The target is a DUF2786 domain-containing protein from Rhodococcus.

Target sequence: MLGKIRGLLAKAESTQFPAEAEAFSAKAQDLMTRYAIDHALLESDNPRGSIGDVTTRRILVDSPYSEAKSLLLHSVCEANGARTLWYKRFALVNIVGLEVDLDLCELLFTSLLVQSSRALDELAESPEARGRSFRKSFLIAYAHRIGQRLLEARERATKAASEHHGSALLPILAERSDAVNKAFTAMYPSTTEVLIEARDHAGRRAGRAAAERADLTGGRERIDKSDLAS

Starting minibinder: MSYLIEANFPFPRDAGRRYTRADLVAAARETLDALVARGILPPDEADDLKAELDRRYGDETGEPFGSPREFLDAYERVIEEVVRELLR

Co-folded model of the target and the binder:
């Protein structure tokens, strides 16, 4: 399963065509969701339970635009069963979840960083697109719309899997989500929500447009749909 | 509207001063106190955990942490271990 996901990301990273990227994005998110569901079903028989398997990773989020990049990581994690805590002073994000979900989050986050950087470079022919305000707002809007797209894809894949595996799937997934939330709340009993705004209107519009075209599988390589059925 | 969730930690902000193991223990104790205040951790269990923190990390002869990120990594490992035991 992870080998197929990595292969999809490698193939999608090579595509330059947004319509093909969107098709691969839906397939890869579906596959990642099914992989997480298969893992959840296997672990539901584990006598230790899922709460003991919640772990953390510290993700360095480099300048420039570490705030906006952190929001992208947050959007990816929220759609993939993980929670995030931002350490603004340390330019990093702590991600909390099951190890398999954290693997998927890191993989997708890295891919989307490359795609967003490439999209910004393509816009840099315009002097307006070189400004910090434009680029920050681009990335913020990009992160927000990517999060929406990932959640929509996750919901579709979960519904399809529930129809296939029966009504017992949803309580299992809810128990895993609850375990992650309990661990997060226990680790971080005092937190603040920090509003992240895309203040440059041209940057915001361009970022949303790029996110609509983004390949949620890595954006580089074409993937034959028949290969995904194997 | 997009939000990030930031930790409310009272870490020392002194420029040019390295974080120490005493700073780690103090920050962890404050987190345990917050868990007690929220009703997540019983006070007697918090006392036991504080004693364990002192035993594991209260070595005054240890070197300071080499960077703020090393300090944070150590702090996060402590809290993760505590929470894992609390919720097992």
């Amino acid at each position: 399963m992870l080998g197929k996901i990595r292969g999809l990301l490698a193939k999608a990273e090579s595509t330059q065509f947004p319509a093909e990227a969107e098709a691969f994005s839906a397939k890869a998110q579906d596959l990642m969701t099914r992989y997480a569901i298969d893992h959840a079903l296997l672990e539901s028989d584990n006598p230790r339970g899922s709460i003991g398997d919640v772990t953390t990773r510290r993700i360095l989020v480099d300048s420039p635009y570490s705030e906006a990049k952190s929001l992208l990581l947050h959007s990816v994690c929220e759609a993939n069963g993980a929670r995030t805590l931002w350490y603004k002073r340390f330019a990093l994000v702590n991600i909390v979840g099951l190890e398999v979900d954290l693997d998927l989050c890191e993989l997708l986050f890295t891919s989307l960083l490359v795609q967003s950087s490439r999209a910004l470079d393509e816009l840099a022919e315009s002097p307006e697109a070189r400004g910090r305000s434009f680029r920050k707002s681009f990335l913020i809007a990009y992160a927000h719309r990517i999060g929406q797209r990932l959640l929509e894809a996750r919901e579709r894949a979960t519904k399809a899997a529930s129809e296939h595996h029966g009504s017992a799937l949803l309580p299992i997934l809810a128990e895993r989500s609850d375990a992650v939330n309990k661990a997060f709340t226990a680790m971080y009993p005092s937190t603040t929500e920090v509003l992240i705004e895309a203040r440059d209107h041209a940057g915001r519009r361009a970022g949303r447009a790029a996110a609509e075209r983004a390949d949620l599988t890595g954006g580089r390589e074409r993937i034959d749909k028949s290969d995904l059925a194997s | 509207m997009s939000y990030l969730i930031e930790a409310n930690f009272p870490f020392p902000r002194d420029a040019g001063r390295r974080y120490t193991r005493a700073d780690l223990v103090a920050a962890a104790r404050e987190t345990l106190d917050a868990l007690v205040a929220r009703g997540i951790l019983p006070p007697d269990e918090a006392d036991d955990l504080k004693a364990e923190l002192d035993r594991r990390y209260g070595d005054e002869t240890g070197e300071p942490f080499g960077s703020p990120r090393e300090f944070l990594d150590a702090y996060e490992r402590v809290i993760e271990e505590v929470v894992r035991e609390l919720l097992r």

Every structure and binding effect described here is computed, not measured.

## Step 1: L4F and F11H

Are L4F and F11H predicted to strengthen or weaken binding? They are predicted to weaken it greatly, leaving no reliable model of the complex. The binder's L4 normally nestles among the target's S70, L71, H74, W86 and I196, while its F11 lies against the target's R89 and F90. A bulkier ring at 4 or a more polar one at 11 could be responsible. The starting design remains the template, the best design so far, on which each step builds.

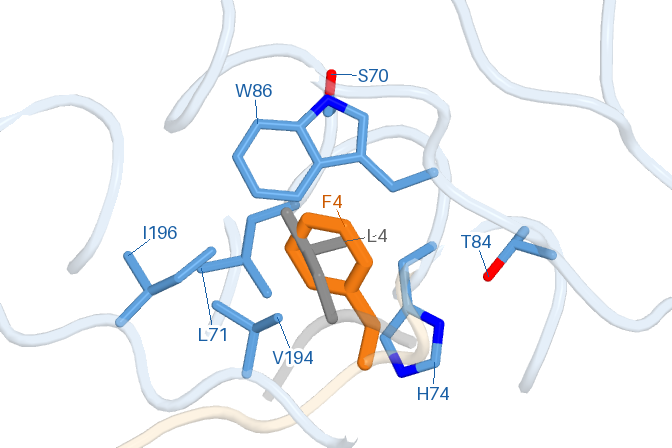
L4F near the target's L71, H74 and W86, with the old side chain gray, the new one orange and target residues blue. These views use one predicted model apiece and draw its polar contacts as dashes; the text follows the consensus of the predictions, so the two can differ.

## Step 2: Y3R

After Y3R, does predicted binding go down? No, it stays about level. Tyrosine rests along the target's E193, V194 and L195. Arginine keeps L195, loses V194 and forms a salt bridge with E193, apparently an even trade. The template is unchanged.

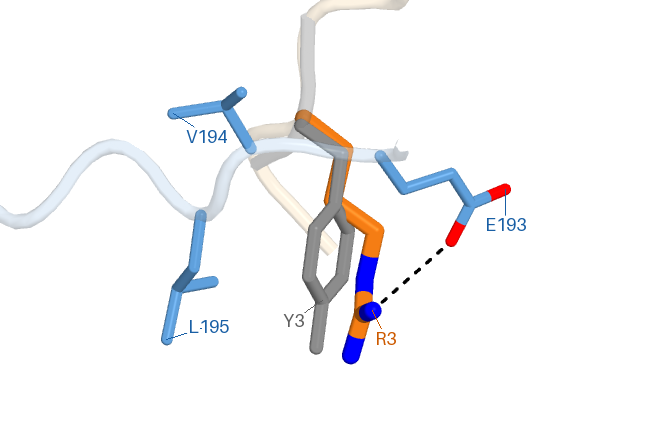
Y3R beside the target's E193, V194 and L195.

## Step 3: Y19W and R84M

Would Y19W and R84M likely compromise the binder's hold? Unlikely; the predicted hold is much the same. Tryptophan leans on the target's R89, which tyrosine only grazes. Methionine exchanges arginine's hydrogen bonds to the backbone of target G52 and V54 for nonpolar contact with V54, A183 and M187. Neither edit is kept.

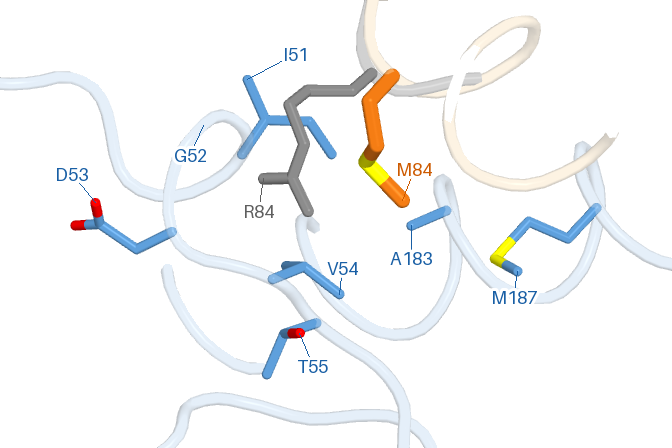
R84M near the target's G52, V54, A183 and M187.

## Step 4: T31N

Is T31N predicted to strengthen or weaken binding? It is predicted to strengthen it, and the variant becomes the template. Both threonine and asparagine sit against the target's P189 from the binder's first helix. Elsewhere, binder F9 and D73 lose some packing, so these contacts don't explain the gain.

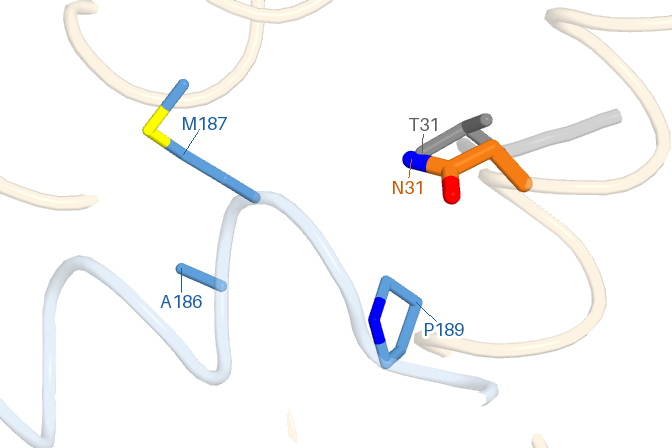
T31N with the target's A186, M187 and P189.

## Step 5: M1L and L35N

With M1L and L35N, does predicted binding drop? No, it holds roughly steady. The binder's first residue leaves the target's L195 and just brushes H144. At 35, asparagine gives up leucine's contact with target P189 but stays against A186 and hydrogen bonds to its backbone, which may offset the loss. The template stays.

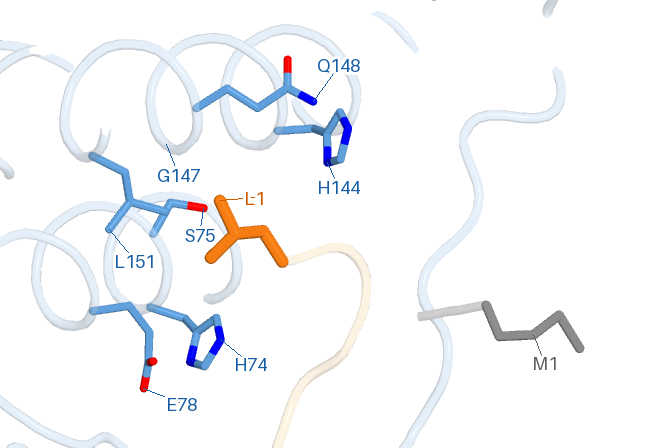
M1L near the target's H74 and H144, with the old binder laid onto the new pose.

## Step 6: L72Y

Would L72Y likely loosen the binder's grip? Yes, predicted binding is weaker, and the edit is dropped. Leucine, on the third helix, fits against a hydrophobic patch formed by the target's Y87, F90 and L92. Tyrosine keeps these partners and also reaches target R58, but binder E76 loses its packing against Y87. The larger ring may crowd a patch that leucine already fills.

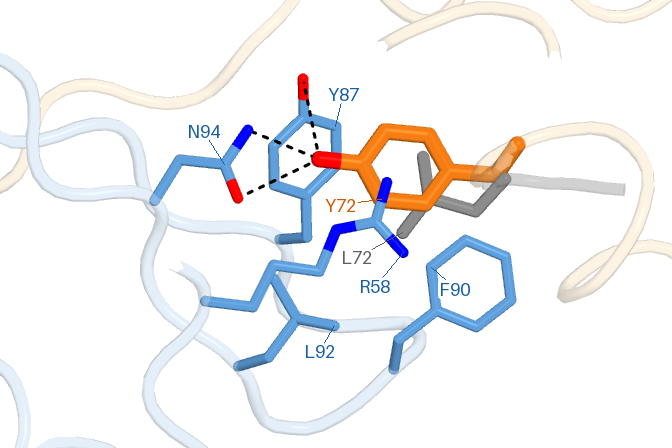
L72Y among the target's R58, Y87, F90 and L92.

## Step 7: L4I

Is L4I predicted to tighten or loosen binding? Neither; it stays about the same. Isoleucine loses the target's S70 but keeps L71, H74, W86 and I196, along with the backbone pairing to V194. The site seems to accept either aliphatic shape at this size. The template keeps leucine.

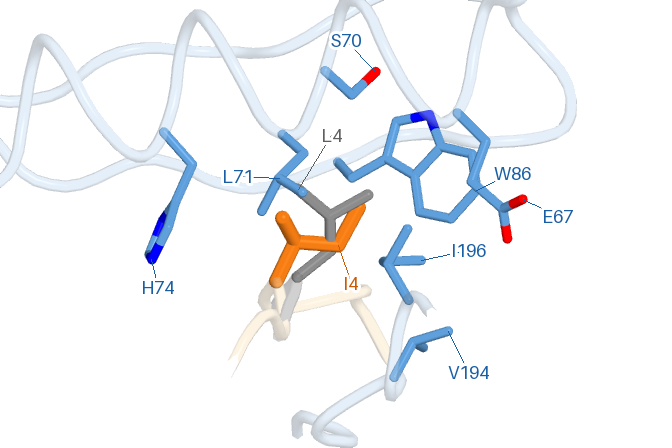
L4I among the target's S70, L71, H74, W86 and I196.

## Step 8: I5K

Does predicted binding fall after I5K? No, it hardly moves. The binder's strand still pairs with the backbone of target W86. Lysine trades isoleucine's contact with target T191 for F184 and forms a salt bridge with E193, but it also approaches the target's positive R83. Attraction and repulsion may cancel, and the edit is left behind.

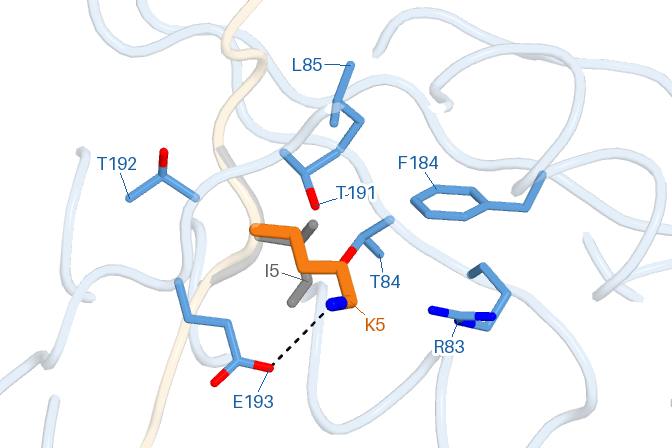
I5K near the target's R83, F184, T191 and E193.

## Step 9: N8Q and V83D

Would N8Q and V83D likely compromise the hold? Yes, the predicted hold is weaker, so neither is kept. The longer glutamine retains the backbone link to the target's S190 but loses asparagine's other hydrogen bonds to S190, T191 and T192. Aspartate shifts from valine's contact with target A186 to A183, setting a charge against nonpolar M187. Either change could be costly.

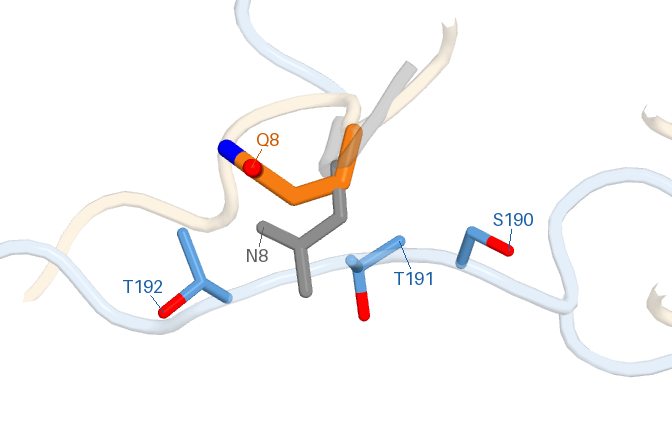
N8Q beside the target's S190, T191 and T192.

## Step 10: N8W and E76N

Are N8W and E76N predicted to strengthen or weaken binding? They are predicted to weaken it sharply, and both are discarded. Tryptophan stays with the target's S190 but loses T191 and T192. At 76, the shorter asparagine still hydrogen bonds to target Y87 and Y188, but no longer lies against their rings or reaches N94. With both sites losing contacts, the blame can't be assigned to one.

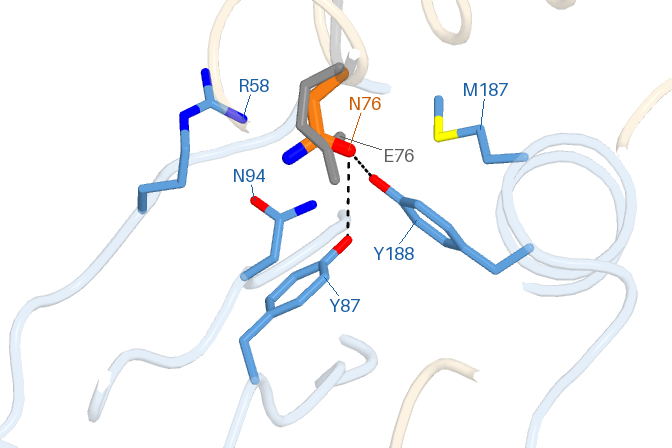
E76N near the target's Y87, N94 and Y188.

## Step 11: E80Q and V83A

After E80Q and V83A, does predicted binding go down? No, it goes up, and both edits join T31N in the template. Glutamine keeps glutamate's hydrogen bond to the target's T56 and now also settles against T56 and M187. Alanine retains valine's partners, target A186 and M187, while binder L87 gains contact with A186. Removing a charge and some bulk may let the third helix seat better, though neither edit is tested alone.

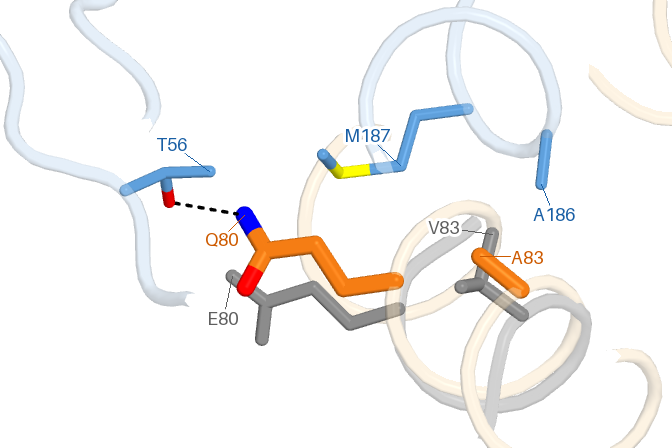
E80Q and V83A with the target's T56, A186 and M187.

## Step 12: Y3R on the current template

Would Y3R likely compromise the hold in this setting? Unlikely; the prediction is about the same. As before, arginine turns tyrosine's contact with the target's E193 into a salt bridge and keeps L195. This time there is also a hydrogen bond from its backbone to target H74. The additions bring no evident benefit, and tyrosine stays.

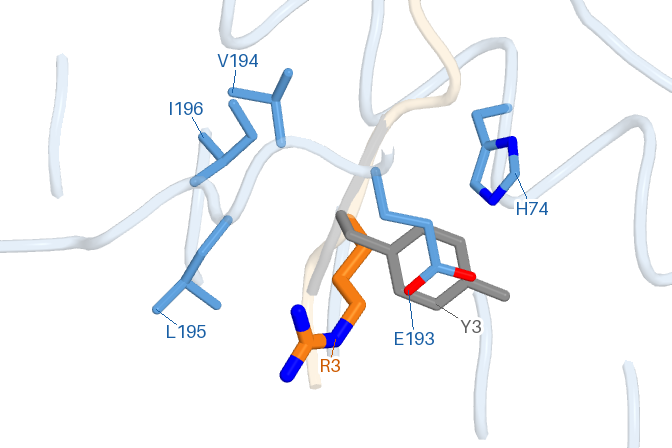
Y3R with the target's H74, E193 and L195.

## Step 13: N8P and E30A

Are N8P and E30A predicted to help or hurt binding? They are predicted to hurt it badly, and the template stands. Proline, which has no backbone NH or polar side chain, touches the target's S190 but loses asparagine's hydrogen bonds there and at T191 and T192. Nearby, binder F11 and P12 let go of target R89, and F11 also leaves F90. Position 30 has no lasting target contact either way, so a disturbed loop is plausible, though an indirect effect of E30A is possible too.

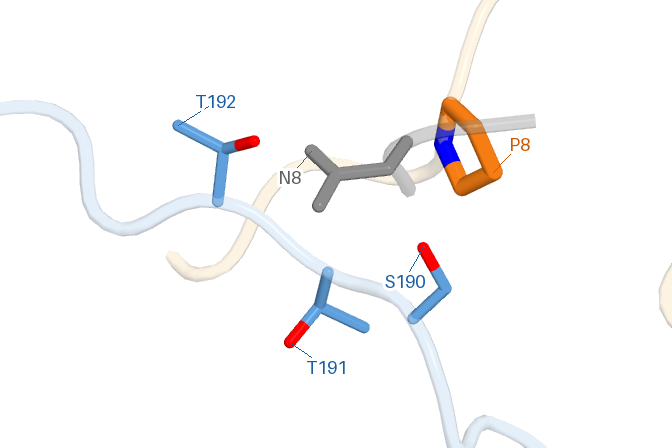
N8P beside the target's S190, T191 and T192.

## Step 14: E6Y and Y75F

With E6Y and Y75F, does predicted binding decline? Yes, steeply, and no trustworthy arrangement of the complex emerges. In the template, which is retained, binder E6 lies against the target's W86 and V194 and pairs with the T192 backbone, while binder Y75 only skims target Y87. A ring at 6 might obstruct strand pairing, or the hydroxyl at 75 might support the binder's fold; the contacts can't settle it.

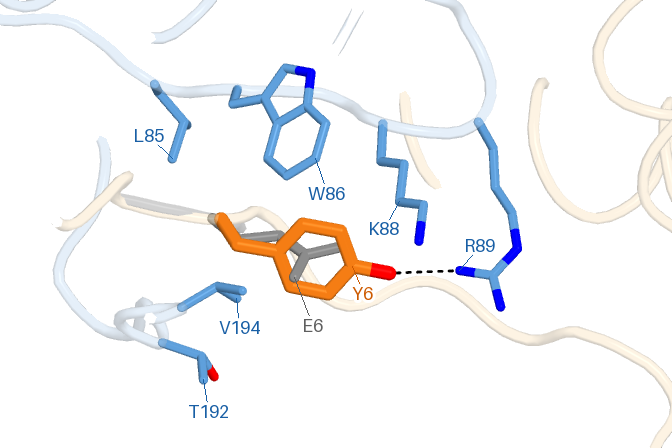
E6Y near the target's W86, T192 and V194.

## Step 15: E6D and F9Q

Would E6D and F9Q likely weaken the hold? Unlikely; predicted binding is roughly unchanged. The shorter aspartate loses the target's W86 but preserves the V194 contact and T192 backbone pairing. Glutamine reaches target Y87, whereas phenylalanine has no consistent partner in this template. The pair is tolerated but not adopted.

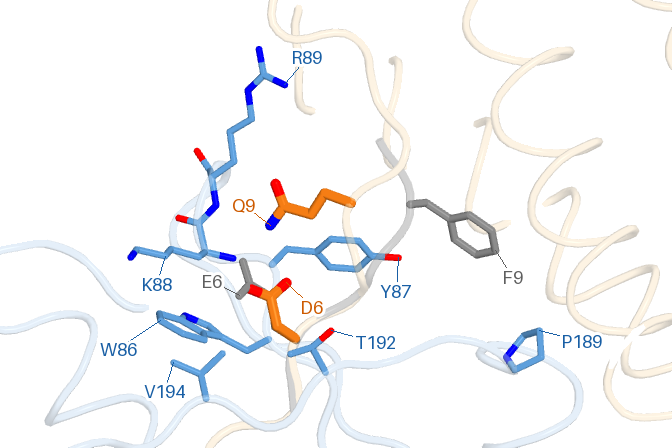
E6D and F9Q near the target's W86, Y87, T192 and V194.

## Step 16: A7G and N8P

Are A7G and N8P predicted to strengthen or weaken binding? Neither; it stays about the same, and so does the template. Glycine loses alanine's snug contact with the target's L85 and Y87 and its backbone bond to W86. Proline again keeps only a touch on target S190. These losses don't explain the level result. Flexible glycine may help accommodate proline, but in any case N8's hydrogen bonds are not always required.

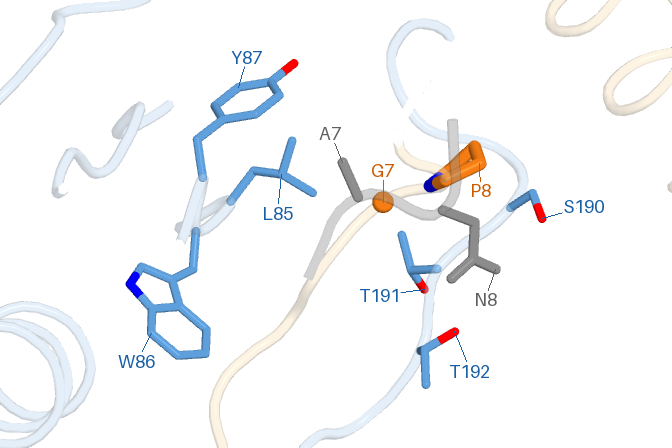
A7G and N8P near the target's L85, W86, Y87 and S190.

## Step 17: L86V

Does predicted binding slip after L86V? No, it stays about level. Leucine, late in the third helix, has no regular target partner, and valine only grazes the target's A186. The position seems peripheral, and the edit is not kept.

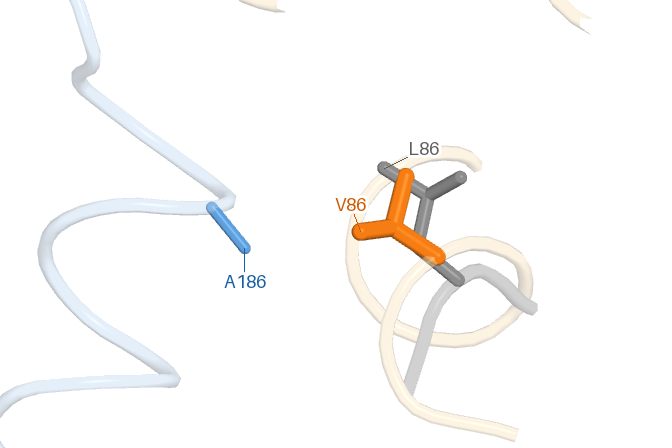
L86V near the target's A186.

## What the target wants

The best design comes from step 11. It carries T31N, E80Q and V83A and is predicted to bind far better than the start, with a confidently modelled interface.

Final sequence: MSYLIEANFPFPRDAGRRYTRADLVAAARENLDALVARGILPPDEADDLKAELDRRYGDETGEPFGSPREFLDAYERVIQEVARELLR

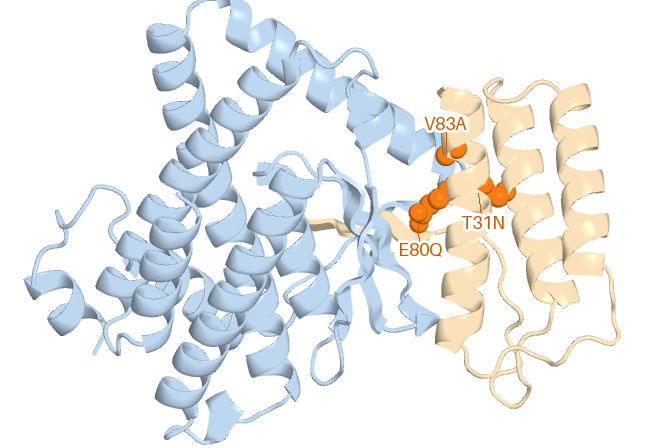
The final complex, with the target pale blue, the binder pale orange and side chains that differ from the start as orange spheres.

The predictions favor a binder strand, residues 2 to 7, that pairs with the target's backbone at W86 and along T192 to I196. Leucine or isoleucine at binder position 4 suits the site around target L71, H74 and W86. In the following loop, binder N8 hydrogen bonds to target S190 through T192, though it can be replaced in at least one context, and binder F11 covers target R89 and F90.

On the helices, the predictions favor asparagine at 31, which in the final model touches the target's P189 and hydrogen bonds to the M187 backbone. Leucine suits position 72, against target Y87, F90 and L92, and glutamate at 76 reaches target Y87, N94 and Y188. Neutral glutamine at 80 together with small alanine at 83 suits the surface at target T56, A186 and M187.

The clearest thing to avoid is tyrosine at 72. Aromatic rings at 4, 6 or 8, histidine at 11, asparagine at 76 and aspartate at 83 are also suspect, though each appears only in a paired edit. New salt bridges to the target's E193, from position 3 or 5, bring no predicted gain.